# A nanobody interface on riboflavin synthase

A tryptophan on a β-strand marks this site on riboflavin synthase from a Gammaproteobacteria bacterium, alongside helical phenylalanine and tyrosine residues. The binder is a 124-residue nanobody. All structures and binding changes described here are computed, with none measured experimentally.

Target: MFTGIVEEVCKITDIDNTNRGYKLHIEFPQFLNNLKIGDSISINGTCLTIENIIDSVYTFSLSPETLKITTLKNYKNNDFVNIETPLTINKFVSGHIVNGHIDCKAKLINIEKDINSWKIELKIDQNFTKYIIPKGCICIDGVSLTVNSINNNIFDVMIIPHTFSNTIIQYYKNDIEVNIEVDMLLKHLEKMKND

Starting nanobody: QVQLQESGGGLVQAGGSLRLSCAASGRTDSLRAVGWFRQAPGKEREFVAAVFWANGFTYYADSVKGRFTISRDNAKNTVFLQMNSLKPEDTAVYYCAGLARFREVVEPENYDYWGKGTQVTVSS

Backbone model:
Amino acid sequence: MFTGIVEEVCKITDIDNTNRGYKLHIEFPQFLNNLKIGDSISINGTCLTIENIIDSVYTFSLSPETLKITTLKNYKNNDFVNIETPLTINKFVSGHIVNGHIDCKAKLINIEKDINSWKIELKIDQNFTKYIIPKGCICIDGVSLTVNSINNNIFDVMIIPHTFSNTIIQYYKNDIEVNIEVDMLLKHLEKMKND
Amino acid sequence: QVQLQESGGGLVQAGGSLRLSCAASGRTDSLRAVGWFRQAPGKEREFVAAVFWANGFTYYADSVKGRFTISRDNAKNTVFLQMNSLKPEDTAVYYCAGLARFREVVEPENYDYWGKGTQVTVSS
Repeated sequence: MFTGIVEEVCKITDIDNTNRGYKLHIEFPQFLNNLKIGDSISINGTCLTIENIIDSVYTFSLSPETLKITTLKNYKNNDFVNIETPLTINKFVSGHIVNGHIDCKAKLINIEKDINSWKIELKIDQNFTKYIIPKGCICIDGVSLTVNSINNNIFDVMIIPHTFSNTIIQYYKNDIEVNIEVDMLLKHLEKMKND
Repeated sequence: QVQLQESGGGLVQAGGSLRLSCAASGRTDSLRAVGWFRQAPGKEREFVAAVFWANGFTYYADSVKGRFTISRDNAKNTVFLQMNSLKPEDTAVYYCAGLARFREVVEPENYDYWGKGTQVTVSS
């Protein structure tokens, strides 16, 4: 489990697509030296397991389901990704509780600049709009954000300079896709309603 | 690997305007943001404004919001600080700084490259 607070932005150093599977190689900073093979890492909001560590380079395998649901199949060498390590007993939940299980992708359709803020508008599959509530939480590429408004299947969030400075959001452009995890509490409430 | 050169400082009457320039050269593709900082005599260096290199978004200190405008020339790797409605308390040496890491733009210790500064003096 994670909090949706990005701890570091890391670079992809290599991508393998072979008959041994699809693998992602990422260079991590030395201060994250407590990580071990078998640990879970959030990578742009996707929970992946460390398969191998060689020096500072960490290797992750991507399942066919992960490639289908997430943006990860489109990544290239030298791309930057948001990184968060797992929730520990000593870690503050400054965002919200995030599983690291991507529900869908959304398309960035508009960027509106304001003084000291950035409003982005995202188009999401209609099936997920029931989990998007004004002032509710949403996780976008591993970043916990507050929903400002929603109209039909288009919602918007406000990006403050702290989030902009510490995440890959500074590279966002119109027409890109981003990973979405909706608030798990709202999924559980829907399940209870249908029972 | 990035060099920053400020220009445009000077003496101006209160209520007047100045435009500072910061020319960036070298590996400017490594920059995440360019910031302006200022330091008055006997005071610590303080954040003024920043522009993000990839998308041109801006951030301002509260003390200058509405009076100062930071911008980037898309073609020339030059950052401008337009300073309007200047006050005597704006008197300082103004520094251009380059940020190459994914860190806070308001903290001077996060910046990797610094210009030599340009003096701005606002008389009453």

Numbering is sequential along each chain, without an antibody scheme. Edits are always in the nanobody, and each mutant is made from and compared with the template, the best design so far.

## CDR2 and its surroundings

The predicted affinity of the Arg32Leu/Phe57Tyr mutant, set against the template, comes out far behind. In the template, Arg32 of CDR1 lies against target Phe80 and hydrogen bonds to Tyr171, while Phe57 of CDR2 rests on target Trp118 and Phe164. Leucine cannot make that bond, and tyrosine adds a hydroxyl to an aromatic contact. The mutant has no reliable pose to show which matters.

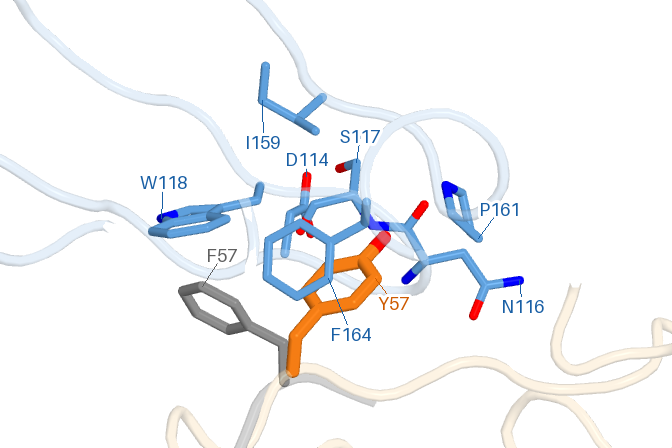
Phe57Tyr, overlaid on the template's pose near target Trp118 and Phe164, with the old side chain gray, the new one orange and target residues blue. These views use one predicted model apiece and draw its polar contacts as dashes; only those that persist from model to model count as bonds in the text.

For Phe52His/Phe57Ile, modelled binding is much weaker than the template's. Phe52 of CDR2 normally covers target Phe164 and Ser165, so both edits alter rings that meet Phe164. Reduced nonpolar coverage is a plausible cause, although the complex is too uncertain to confirm it.

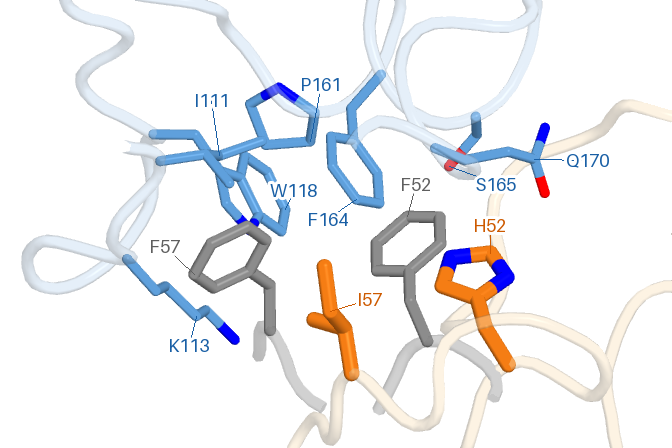
Phe52His and Phe57Ile near target Trp118, Phe164 and Ser165.

When Trp53Leu and Asn55Gln are introduced into CDR2, predicted binding improves. Neither residue at 53 makes persistent target contact. Asn55 touches target Phe164 and hydrogen bonds to Lys113 and the Gln170 backbone; the longer Gln55 instead bonds to the Tyr171 backbone and lies against Tyr171 and Tyr172. Nanobody Phe52 gains target Trp118 and Phe102 gains Asn166, while framework Tyr60 and Lys65 release target Asn116 and Ile115. This suggests a favorable resettling of the interface, though neither edit is isolated. Both are carried forward.

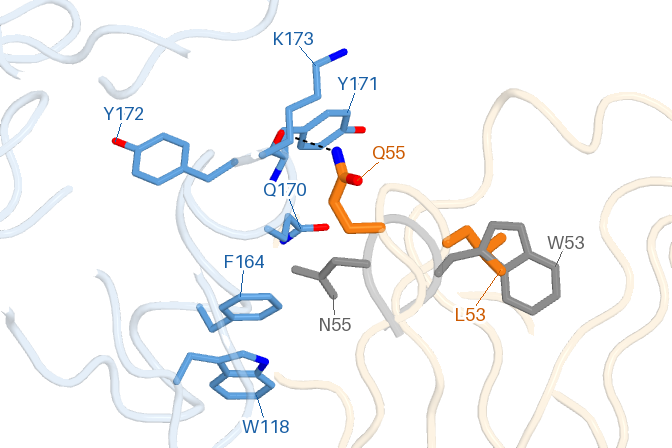
Trp53Leu and Asn55Gln with target Gln170, Tyr171 and Tyr172.

The binder with Gln55His/Val105Ile is a weaker predicted hit than the template. His55 trades the bond to the target's Tyr171 backbone for bonds to the Gln170 and Tyr172 backbones, and touches all three residues. Position 105 in CDR3 only grazes target Ser165 either way. Nanobody Arg103 gains a backbone bond to Ser165, while Phe52 loses target Gln170. These contacts do not readily explain the decline.

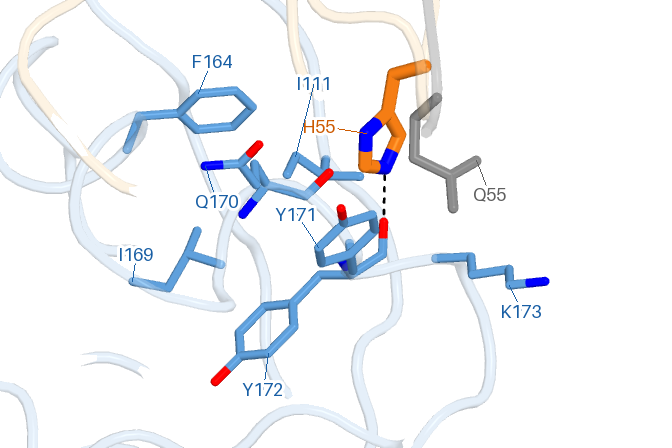
Gln55His beside target Gln170, Tyr171 and Tyr172.

Arg32Ser/Phe57Pro falls far behind the template in computed affinity, and no dependable pose emerges. Serine is probably too short to reproduce arginine's contacts with target Phe80 and Tyr171. Proline removes a ring that now meets target Ile111, Trp118 and Phe164, and may also distort the CDR2 backbone.

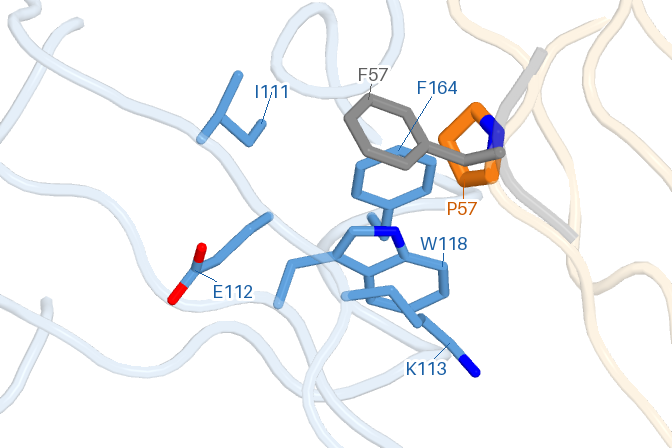
Phe57Pro, overlaid on the template's pose near target Ile111, Trp118 and Phe164.

Binding of the Gln55Ala/Phe57Ile mutant is predicted to be much weaker than that of the template. Ala55 leaves target Tyr171 and Tyr172, touching Trp118 and bonding to Lys113 through its backbone. Ile57 keeps target Trp118 and Phe164 but exchanges Ile111 for Lys113. The starting framework contacts return, while Phe52 loses target Trp118 and Phe102 loses Asn166. The interface appears to slip back toward its original arrangement.

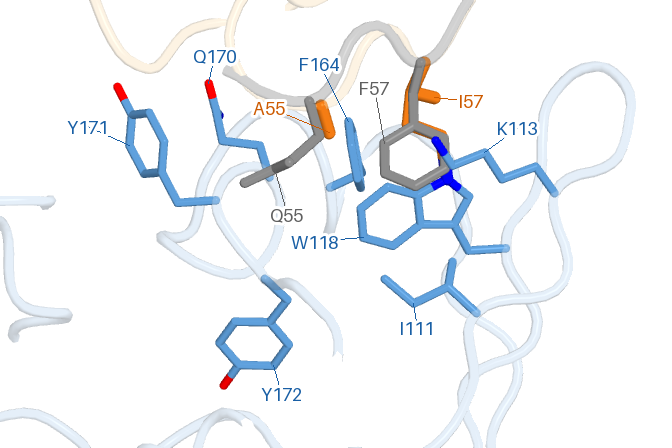
Gln55Ala and Phe57Ile among target Lys113, Trp118, Phe164 and Tyr171.

## The surface around target Gln170

Introducing Phe52Gln and Phe102Trp sharply weakens predicted binding. In the template, Phe52 spans target Trp118, Phe164, Ser165 and Gln170, and Phe102 of CDR3 sits among Val9, Phe80, Asn166, Thr167, Gln170 and Tyr171. Glutamine may be too polar for the first site, or tryptophan too bulky for the second; the model cannot place the mutant convincingly.

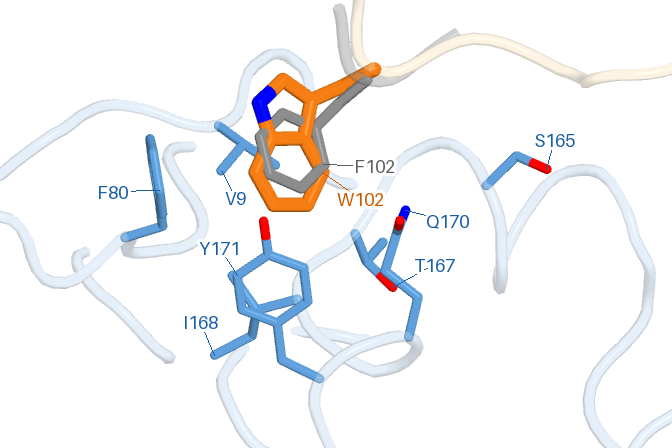
Phe102Trp near target Val9, Phe80, Thr167 and Tyr171.

The Phe52Lys/Gln55Trp binder is a far weaker hit than the template in the model, with no settled binding mode. Lysine substitutes a flexible, charged chain for the ring beside target Trp118 and Phe164. Tryptophan puts a rigid bicyclic group where glutamine bonds to the target's Tyr171 backbone. Either change could be disruptive.

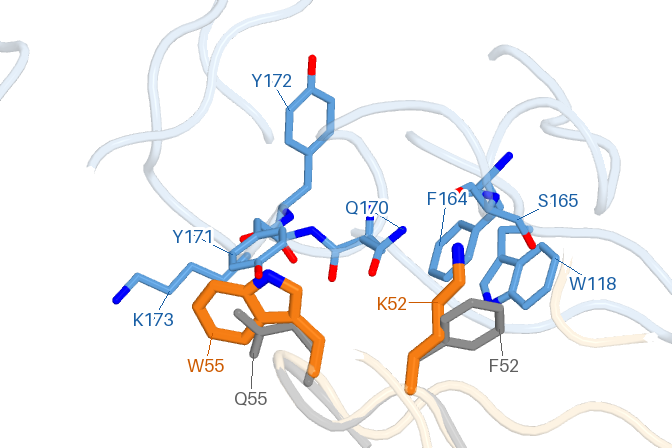
Phe52Lys and Gln55Trp, overlaid on the template's pose near target Phe164, Tyr171 and Tyr172.

## CDR1 and the neighboring loops

Set against the template, Arg32Thr/Arg103Pro comes out far behind in expected affinity. Threonine shortens the side chain facing target Phe80 and Tyr171. Arg103 of CDR3 forms a salt bridge with target Glu8 and a backbone bond with Ser165, and proline has neither a charge nor a backbone NH. That loss is a reasonable suspect, but the mutant's geometry is unresolved.

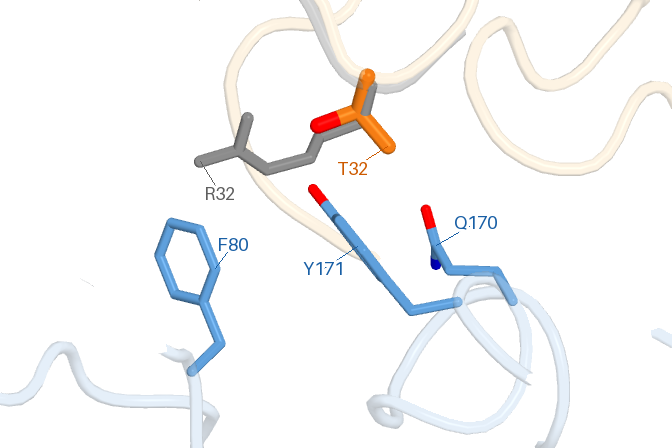
Arg32Thr, overlaid on the template's pose near target Phe80, Gln170 and Tyr171.

Modelled binding of Arg32Lys/Glu104Asp is much weaker than the template's. Arg32 bonds to target Tyr171, and Glu104 of CDR3 to His162 and Asn166. Both edits preserve charge while altering reach and hydrogen-bond geometry. Without a trustworthy pose, the size of the drop is unexplained.

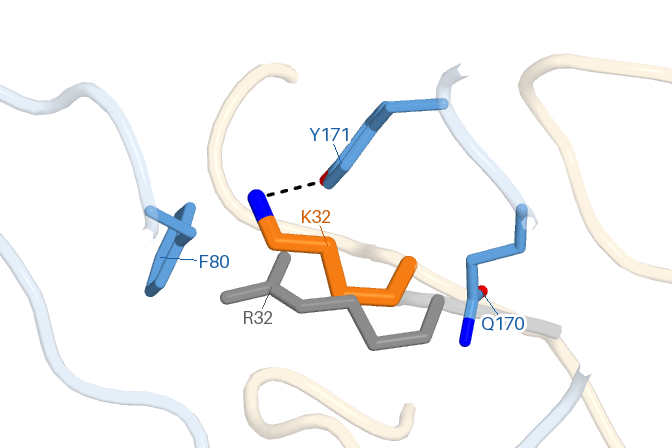
Arg32Lys near target Phe80, Gln170 and Tyr171.

When Arg32Leu and Tyr59Met enter the template, predicted binding is strengthened. Leu32 gives up target Phe80 and the Tyr171 bond, only brushing Gln170 and Tyr171. In CDR2, Met59 retains tyrosine's contact with target Pro161 and adds Trp118, plausibly because a flexible thioether fits well against an indole. Both edits are retained. Arginine's contacts are evidently dispensable here, which casts suspicion on Phe57Tyr in the first mutant, although the background differs.

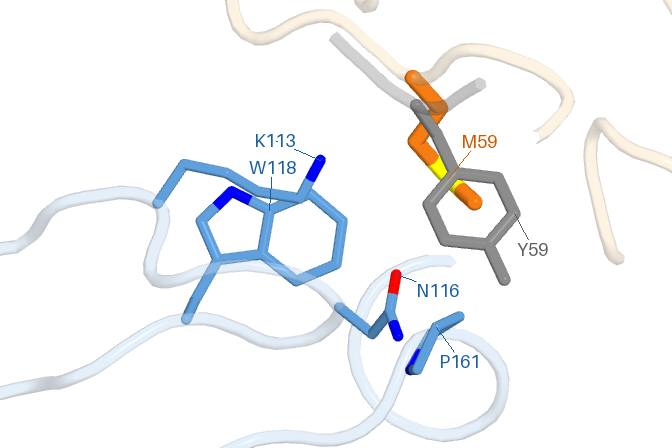
Tyr59Met beside target Trp118 and Pro161.

## The Trp118 face and CDR3

The binder with Phe57Asp/Arg103Thr is predicted to be a far weaker hit than the template, and its placement is uncertain. Aspartate brings a charge to the nonpolar patch of target Ile111, Trp118 and Phe164, where shedding water is probably costly. Threonine cannot form the salt bridge to target Glu8.

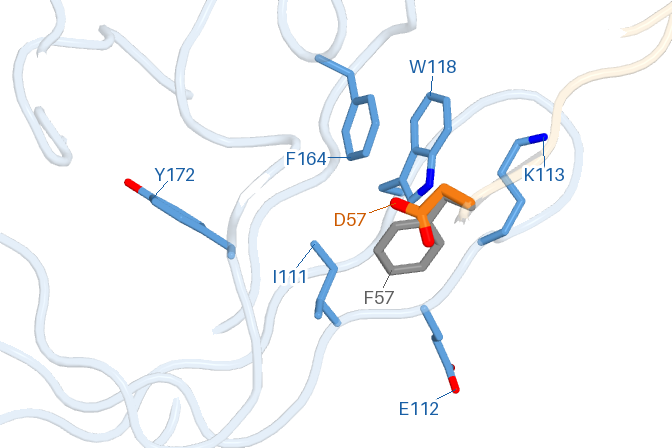
Phe57Asp, overlaid on the template's pose near target Ile111, Trp118 and Phe164.

The computed affinity of Phe57His/Glu104Asp comes out ahead of the template's. His57 loses target Ile111 but stays against Trp118 and Phe164 and adds a hydrogen bond to Trp118. A compact imidazole may suit this spot by combining a flat face with a polar edge. Asp104 keeps glutamate's contact with target His162 and its bonds to His162 and Asn166, so the shorter acid is workable in this background. The pair joins the template.

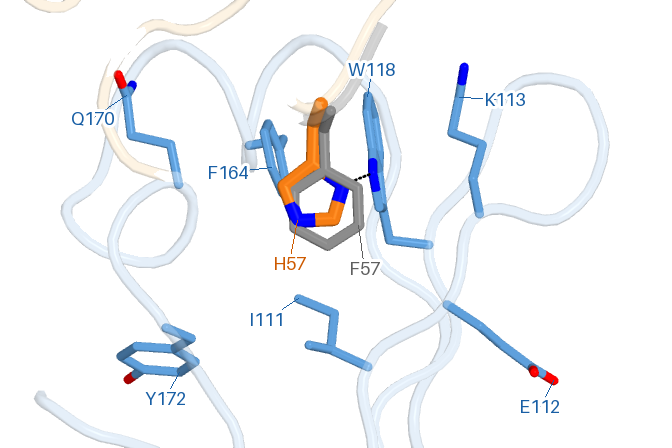
Phe57His with target Ile111, Trp118 and Phe164.

For Phe52Trp/Phe102Leu, predicted binding is far weaker than the template's, and no credible complex is obtained. Tryptophan may crowd the space beside target Trp118 and Phe164, while leucine may underfill the site between target Val9, Phe80 and Tyr171. Hydrophobicity alone seems insufficient at one or both positions.

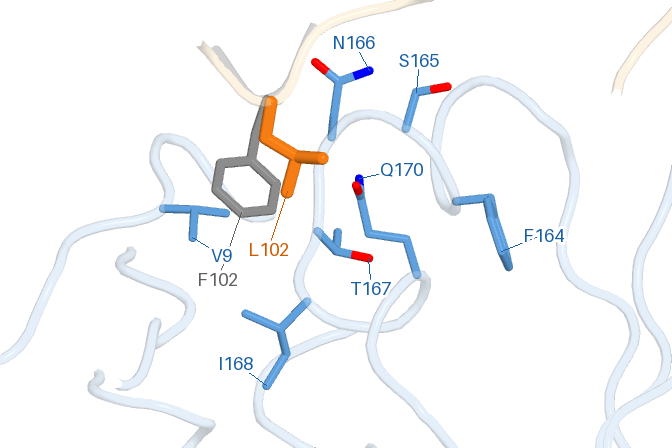
Phe102Leu, overlaid on the template's pose near target Val9, Thr167 and Gln170.

Introducing Ala54Ile and Gln55Ser into CDR2 greatly weakens modelled binding. Ile54 touches target Tyr171, as alanine does, so its bulk brings no new partner. Ser55 loses glutamine's bond to the Tyr171 backbone and its contacts with target Tyr171 and Lys173, merely skimming Phe164 and Gln170. As with alanine at 55, insufficient reach is a likely contributor.

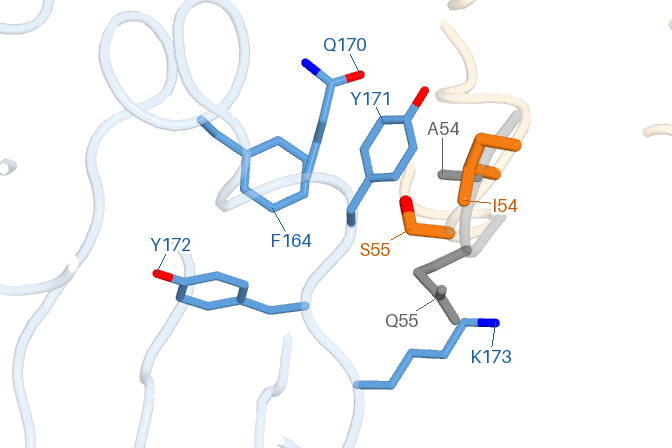
Ala54Ile and Gln55Ser near target Gln170, Tyr171 and Lys173.

The Phe52Met/Val105Leu binder is a much weaker computed hit than the template. Val105 has only marginal contact with target Ser165, whereas methionine replaces a rigid ring seated against Trp118, Phe164, Ser165 and Gln170. Position 52 is thus the likelier cause, though no reliable structure supports the inference.

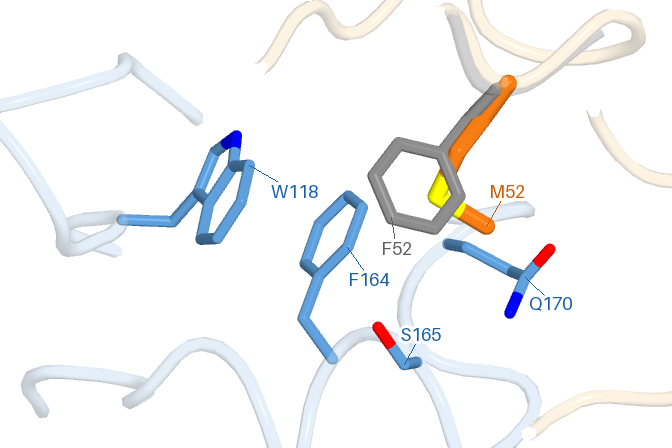
Phe52Met, overlaid on the template's pose near target Trp118, Phe164, Ser165 and Gln170.

Phe102Glu/Arg103Lys trails the template by a wide margin in predicted affinity and has no well-defined pose. Glutamate would put a charge beside target Val9 and Phe80 in place of a broad aromatic contact. Lysine could still pair with target Glu8, but lacks arginine's forked hydrogen-bonding group.

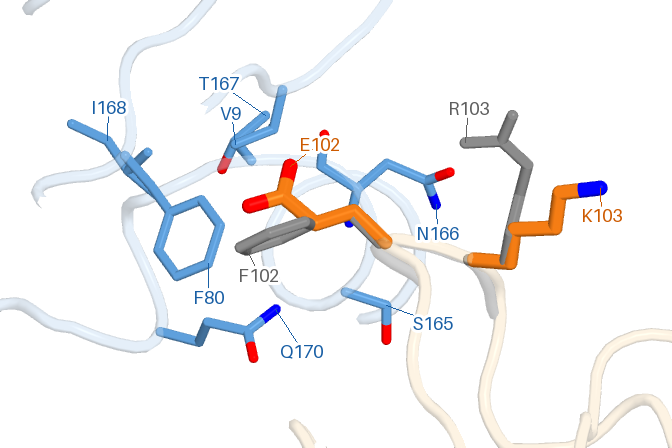
Phe102Glu and Arg103Lys, overlaid on the template's pose near target Val9, Phe80 and Thr167.

## The assembled interface

The best design is the Phe57His/Glu104Asp mutant, which also carries Arg32Leu, Trp53Leu, Asn55Gln and Tyr59Met. It is predicted to bind far better than the starting nanobody, with a confidently modelled interface.

Final nanobody: QVQLQESGGGLVQAGGSLRLSCAASGRTDSLLAVGWFRQAPGKEREFVAAVFLAQGHTMYADSVKGRFTISRDNAKNTVFLQMNSLKPEDTAVYYCAGLARFRDVVEPENYDYWGKGTQVTVSS

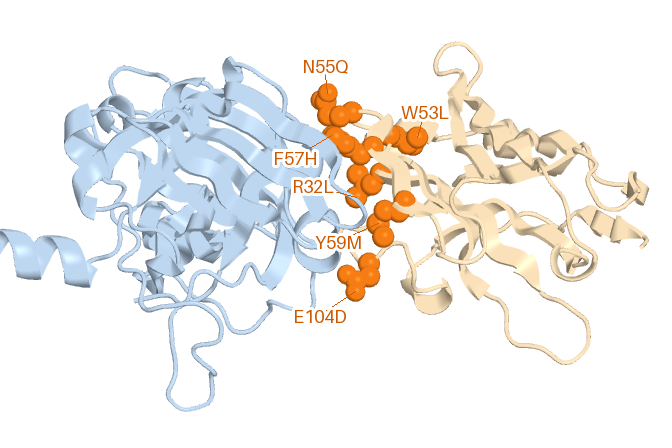
The final complex, with the target pale blue, the nanobody pale orange and side chains that differ from the start as orange spheres.

The predictions favor two nanobody phenylalanines: Phe52 against target Trp118 and Phe164, and Phe102 among Val9, Phe80 and Tyr171. Around target Trp118, they favor a compact, hydrogen-bonding histidine at 57 and a flexible methionine at 59. Position 55 is best served by glutamine, which reaches the target's Tyr171 backbone, with a small alanine at 54. In CDR3, the favored polar partners are Arg103 for target Glu8 and an acid at 104 for His162 and Asn166. Nanobody Thr58 and Lys65 add peripheral hydrogen bonds to target Lys113 and Asn116, while position 32 need not contribute much contact.

The predictions disfavor replacing Phe52, Phe102 or Arg103, shortening residue 55, and placing tyrosine, isoleucine, proline or aspartate at 57. Because every mutant carries two edits, these preferences are inferred from combinations.